A valine on a short helix, about a turn from an arginine and a tyrosine, marks the site examined here. The target is the zinc-binding loop region of a homing endonuclease domain-containing protein from Branchiostoma floridae, and the binder is a nanobody. Structures and outcomes alike come from a predictive model, with nothing measured in the laboratory.

Target sequence: MAAFYRQRPSNVQEASLRYRIVTKTFVSAEGCIIWKGARTRKGYGKMKVTSGGREETLSPHRLLYFLDSGLDNLDPTMQVSHLCHEKRCVNLAHLSLEQNVVNQQRKNCFAEKHCMGHPQHPDCIIIH

Starting nanobody: QVKLQESGGGLVQPGESLTLSCAVSVRDFSEALLGWYRQAPGKQREMVASITGDGGTDYLDSVKGRFTVSRDNTKNTVKLQMNSLKPEDTAIYYCNAIVYENGRLTAYWGQGTQVTVSS

The two are predicted to dock like this:
Amino acid sequence: MAAFYRQRPSNVQEASLRYRIVTKTFVSAEGCIIWKGARTRKGYGKMKVTSGGREETLSPHRLLYFLDSGLDNLDPTMQVSHLCHEKRCVNLAHLSLEQNVVNQQRKNCFAEKHCMGHPQHPDCIIIH
Amino acid sequence: QVKLQESGGGLVQPGESLTLSCAVSVRDFSEALLGWYRQAPGKQREMVASITGDGGTDYLDSVKGRFTVSRDNTKNTVKLQMNSLKPEDTAIYYCNAIVYENGRLTAYWGQGTQVTVSS
């Protein structure tokens, strides 16, 4: 669990992180805002962040969600799921903070190419 | 109000050059990621070139060495110099800005300008 999400960064650090993310993006034909920086083996974006003299590897989509949310911390048991099923997407309109069970339901929706609905959570964005 | 307006498109022969220009009206122009995208008939829109606020550039592989993106932060413009044009460069070219607006990444588009390279 990343210690970075236990408290909000300073306004200066937040502005710097937002700039680092925006400068490594492009818009896909489907309207996703795609991270083009480093990626994990599973295809998610990754970026190194130094806070309090410690370096951590964070996910750009989870980081940007946290920065925008105004939350004091981000619960490590919650997922920031891609509604669009594009692992590199950092478009906040395509992201949802939710429990793992909802995230697992979305995997079935993607496999079936049809959203089954998710009570109290947005529908999937089925692209392609 | 955010507005992007392209100019400089036209019909040219293979090997010729064109310069596209885009006037960009966004609040934080110097912090925007600016870019050029194109859409050829029957194909999906693709990123051609991008330029950061501090001048970092990125290019589609097929145009690298032929196209140059630049920005003028005093005139709020972004330009695409297209040299050695080929028939496969025929497309509608769109100016794009990715900015933070109210804490959210937002993409803005121009209406597009046609570039046609005939044989």

Residues are numbered sequentially along each chain, not by an antibody scheme, and all mutations are in the nanobody. Initially, its CDR3 lies across the target's helical V22 and R18 and the strand around F26 and V27. CDR2 meets the target's Y19, T23 and K36, while framework residues also reach V27.

The first step is S50E, at a CDR2 serine that only grazes the target's K36. The variant ranks far worse than the start and has no reliable pose. Pairing glutamate with lysine looks attractive, but the nanobody's D58 already forms a salt bridge with K36, and another, longer acid may crowd that pair.

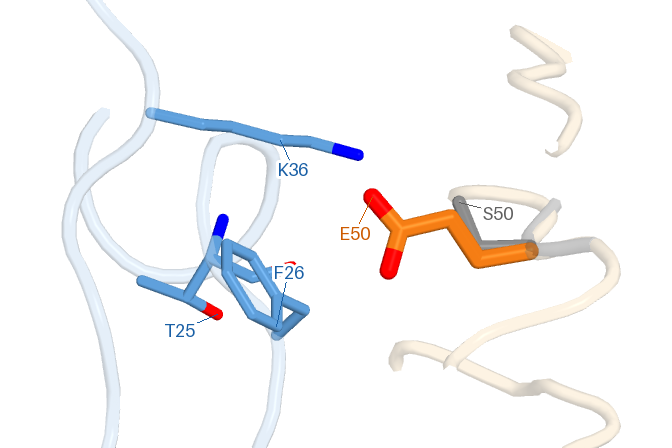
S50E is overlaid on the earlier pose near target T25, F26 and K36, with the old side chain gray, the new one orange and target residues blue. Each close-up shows one of several predicted models, with close polar atoms joined by dashes; the text follows the consensus of the predictions, so the two can differ.

Next, R104H replaces a CDR3 arginine that rests against the target's L92. Computed binding drops sharply, and the model cannot place the nanobody with confidence. Histidine is shorter and mostly uncharged, so it probably lacks the reach and charge that suit a surface bearing both L92 and the acidic D68.

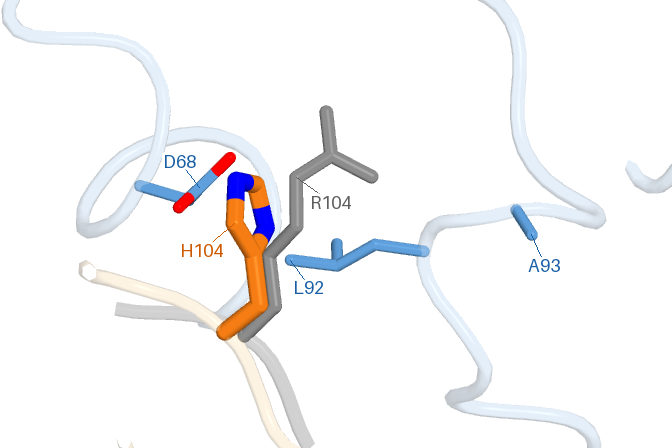
R104H is overlaid on the earlier pose beside target D68, L92 and A93.

G103V/T106V alters a CDR3 glycine whose backbone hydrogen-bonds to the target's R18, and a threonine with no lasting contact. The modelled interaction gets stronger, and this design becomes the current lead. V103 keeps the backbone bond and packs against the target's R18 and D68, while V106 brushes the target's I33. The added nonpolar surface may help, though neither mutation can be credited alone.

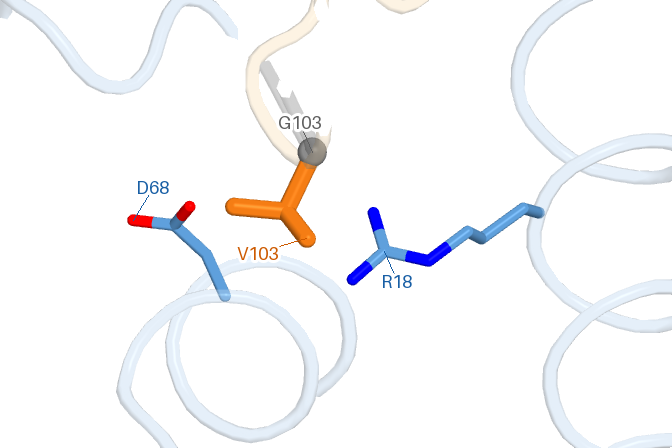
G103V is shown with target R18 and D68.

T52S removes a methyl group from a CDR2 residue lying against the target's T23. The ranking is essentially unchanged, and the current lead keeps its threonine. S52 still meets T23, and the nanobody's D54 gains packing on the target's Y19. The methyl group seems dispensable.

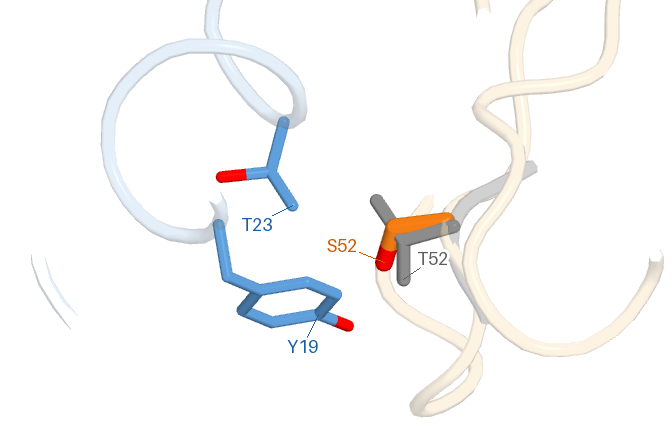
T52S is shown with target Y19 and T23.

The following step is G53S/I98L/Y100F. The G53 backbone bonds to the target's Y19, and I98 covers the target's V22, T25, F26 and V27. Y100 packs on the target's R18, V22 and L64 and hydrogen-bonds to the R18 backbone. The variant ranks much worse. S53 still bonds to Y19, but L98 keeps only V27 while picking up the target's I33, and F100 retains its packing without the hydrogen bond. Both the altered branching at 98 and the missing hydroxyl are plausible causes.

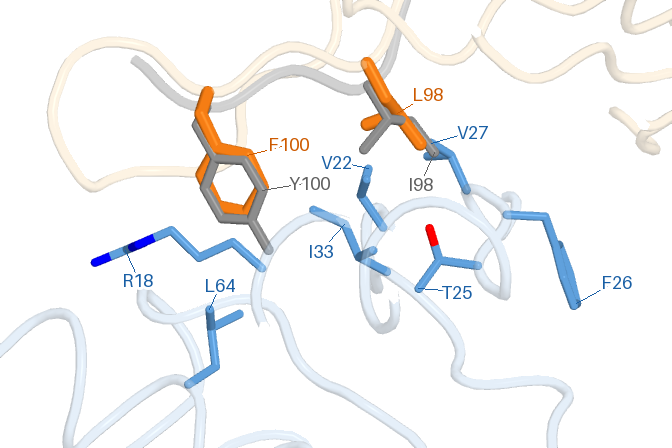
I98L and Y100F are shown among target R18, V22, F26, V27, I33 and L64.

T52S/N96D/L105P combines the serine substitution beside the target's T23 with changes to N96, which skims the target's V27, and L105, which nestles among the target's V22, I33 and L64. The modelled interaction gets far weaker, leaving no dependable pose. Since T52S is neutral alone, suspicion falls on the other mutations. Proline shortens a hydrophobic side chain and constrains the backbone, while aspartate brings charge near a nonpolar surface.

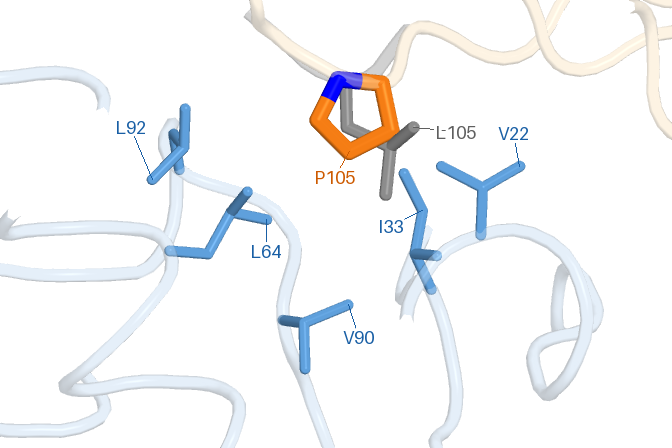
L105P is shown with target V22, I33 and L64.

In L33V/V103T/L105Y, the residues replaced are the CDR1 leucine on the target's V22, the valine against its R18 and D68, and the leucine in its V22, I33 and L64 patch. Computed binding goes down steeply, and the placement becomes uncertain. Tyrosine may be too large for that patch, or valine too short at nanobody position 33, but the effects cannot be separated.

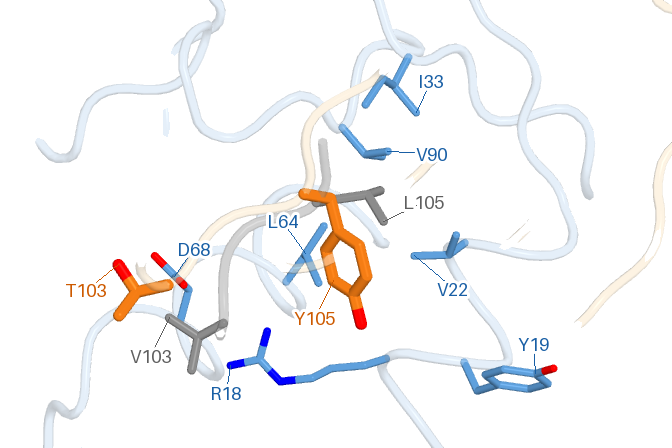
L105Y and V103T are shown near target R18, V22, I33, L64 and D68.

L33W changes only the nanobody leucine that touches the target's V22. It ranks far below the current lead, with no trustworthy arrangement of the chains. Tryptophan is also hydrophobic, so the likelier difficulty is fitting its broad, rigid ring against the end of the helix.

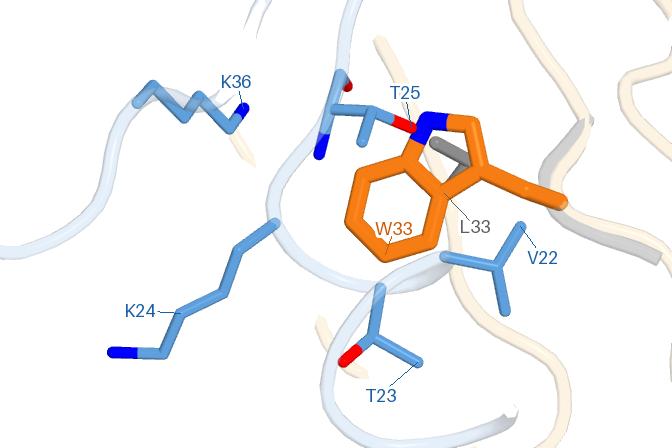
L33W is overlaid on the earlier pose near target V22, T23 and T25.

N96D/Y100R/A107R replaces the tyrosine held against the target's R18, V22 and L64, together with an asparagine and an alanine that lightly touch the target's V27, the alanine also reaching its I33. The modelled interaction weakens greatly, and no clear pose emerges. All the new residues carry charge toward a largely hydrophobic surface, and R100 may also be repelled by the target's R18.

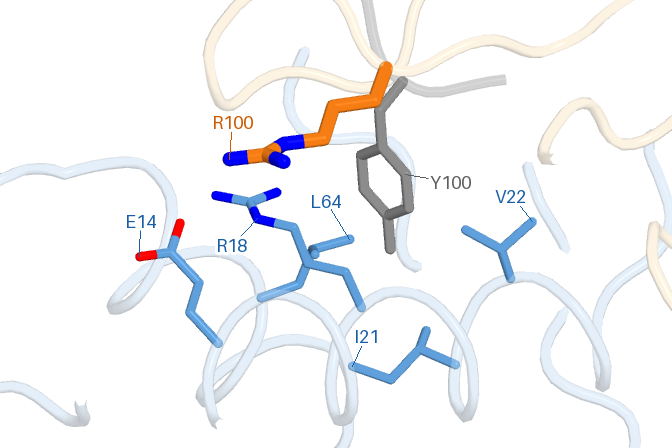
Y100R is shown with target R18, I21, V22 and L64.

T52L/D54S/Y100F acts on the threonine beside the target's T23, the aspartate that bonds to its Y19 through both backbone and side chain, and the tyrosine bonded to its R18 backbone. The design ranks much worse and cannot be positioned reliably. Phenylalanine again lacks the hydroxyl, but a bulkier residue at 52 or the loss of the carboxylate at 54 could matter as much.

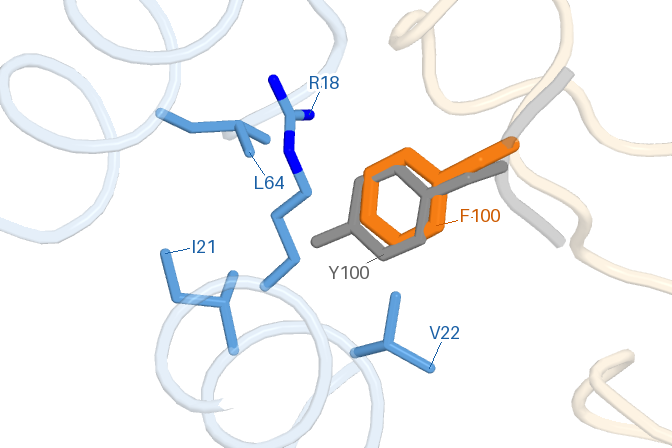
Y100F is shown with target R18, I21, V22 and L64.

N102G removes a CDR3 side chain that makes no persistent contact with the target. Computed binding goes up, and the variant takes over as the current lead. G102 only just reaches the target's R18, too little to explain the gain. Glycine may instead ease the turn that presents the nanobody's Y100 and L105.

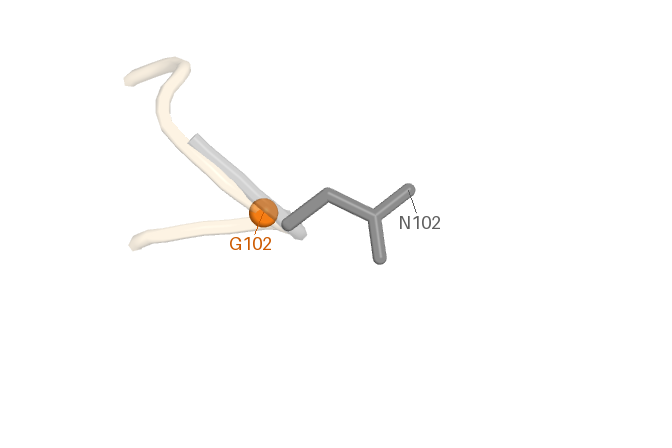
N102G is shown with no target residue close enough to be drawn.

G53Y/Y100W enlarges the glycine whose backbone bonds to the target's Y19 and the tyrosine that meets its R18, V22 and L64. The modelled interaction gets weaker. W100 preserves the packing but not the hydrogen bond, Y53 merely grazes Y19, and the nanobody's D54 loses its backbone bond to Y19 as well. The larger rings apparently do not compensate for these polar contacts.

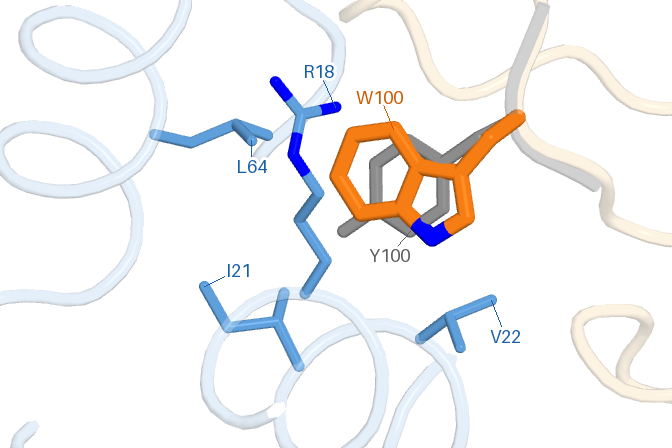
Y100W is shown with target R18, I21, V22 and L64.

E31K/V99A/V103G changes a CDR1 glutamate in faint contact with the target's Y19 and V22, a valine with no regular contact, and the valine packed on the target's R18 and D68. The design ranks better and is carried forward as the current lead. K31 now packs on Y19, A99 still has no steady contact, and the restored G103 keeps the backbone bond to R18. Lysine lying along the aromatic ring may contribute, though it is not tested alone. The valine at 103 is evidently not required in this setting.

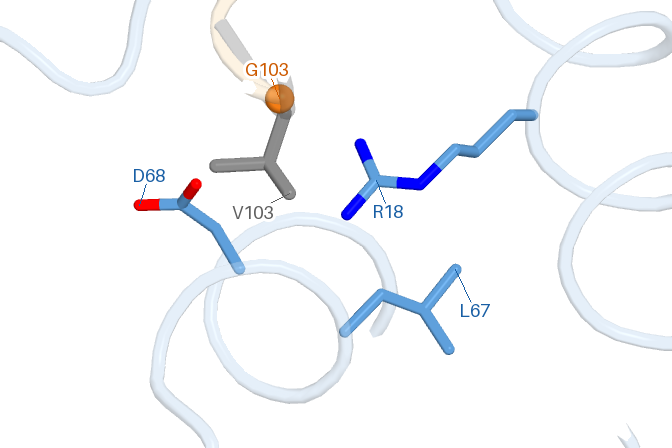
V103G is shown with target R18, L67 and D68.

S50A/Y100W/G103V revisits the serine at the edge of the target's K36, the tyrosine on its R18, V22 and L64, and the glycine bonded to its R18. Computed binding falls a long way. A50 has no lasting contact, and W100 loses both the hydrogen bond and V22. V103 keeps its backbone bond and meets the target's D68, while the nanobody's L33 shifts from target T25 to T23. Valine at 103 is tolerated in earlier leads, making tryptophan a likelier culprit, although S50A cannot be excluded.

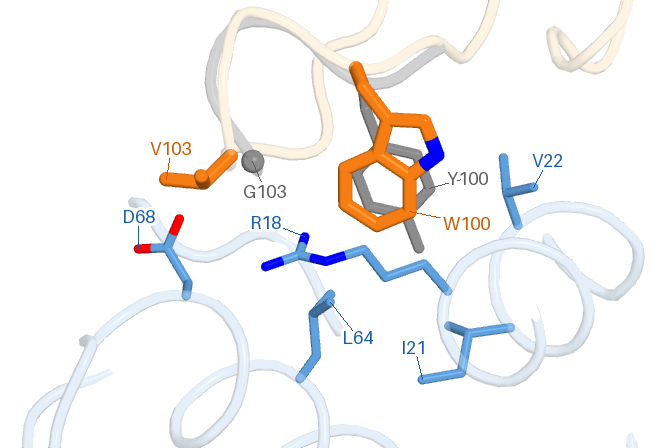
Y100W and G103V are shown with target R18, V22, L64 and D68.

L33I swaps a nanobody leucine, which in the current lead rests on the target's T25, for its isomer. The variant ranks far worse. I33 of the nanobody meets the target's V22 and T23 instead, and Y19 of the target loses both the packing of K31 and the backbone bond from D54. Branching nearer the backbone seems to displace the neighbouring loops, so shape appears to matter here even at equal size.

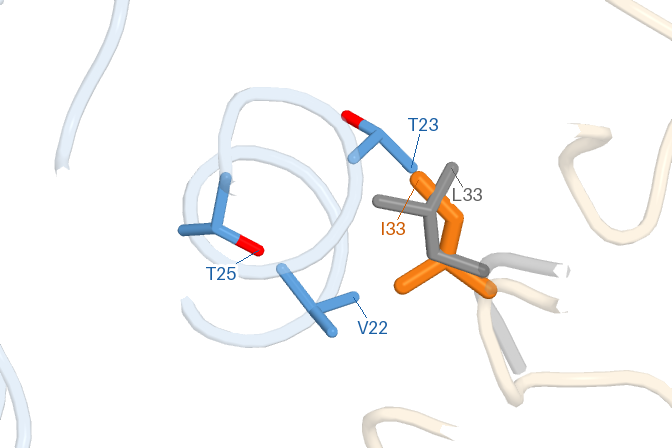
L33I is shown with target V22, T23 and T25.

T52N/I98K replaces the threonine on the target's T23 and the isoleucine spanning its V22, T25, F26 and V27. The modelled interaction becomes much weaker, with no settled pose. Burying a lysine charge in this mostly nonpolar patch is the probable cost, though asparagine may also fit poorly.

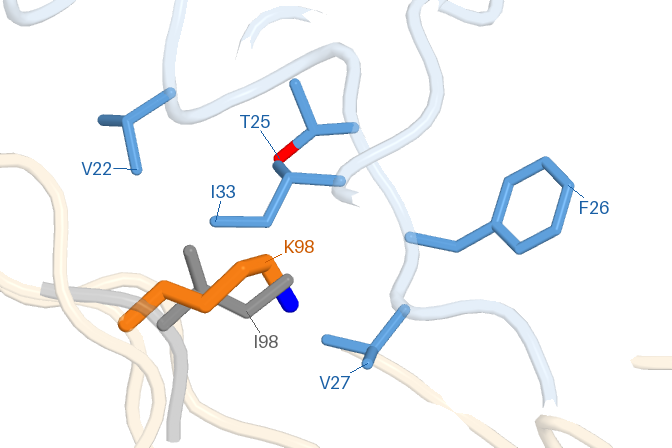
I98K is shown with target V22, T25, F26, V27 and I33.

The best design overall is the one produced by E31K/V99A/V103G. It differs from the start by E31K/V99A/N102G/T106V, ranks far better, and has a confidently predicted interface.

Final nanobody: QVKLQESGGGLVQPGESLTLSCAVSVRDFSKALLGWYRQAPGKQREMVASITGDGGTDYLDSVKGRFTVSRDNTKNTVKLQMNSLKPEDTAIYYCNAIAYEGGRLVAYWGQGTQVTVSS

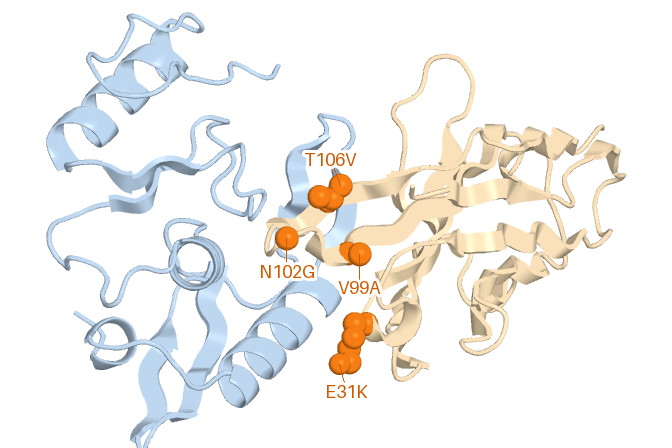
The final complex shows the target in pale blue and the nanobody in pale orange, with side chains that differ from the start as orange spheres.

For this target, the predictions favor a closely fitted hydrophobic centre. Nanobody I98 and L105 supply aliphatic side chains to the target surface formed by V22, F26, V27, I33 and L64, with framework Y37 and W109 on the target's V27. Nanobody position 100 suits tyrosine, whose ring packs while its hydroxyl bonds to the target's R18 backbone. Every variant replacing residue 98, 100 or 105 ranks worse, though always alongside other mutations. At nanobody position 33, leucine is preferred to both isoleucine and tryptophan.

Around that centre, the predictions favor nanobody K31, G53 and D54 at the target's Y19, a small hydroxyl side chain at 52 beside the target's T23, and glycine at 102. Position 103 bonds to the target's R18 through its backbone and accepts glycine or valine. Salt bridges join nanobody D58 to target K36 and nanobody R104 to target D68. The changes to avoid are glutamate at 50, histidine at 104 and, on less direct evidence, new charge or bulk in the hydrophobic centre.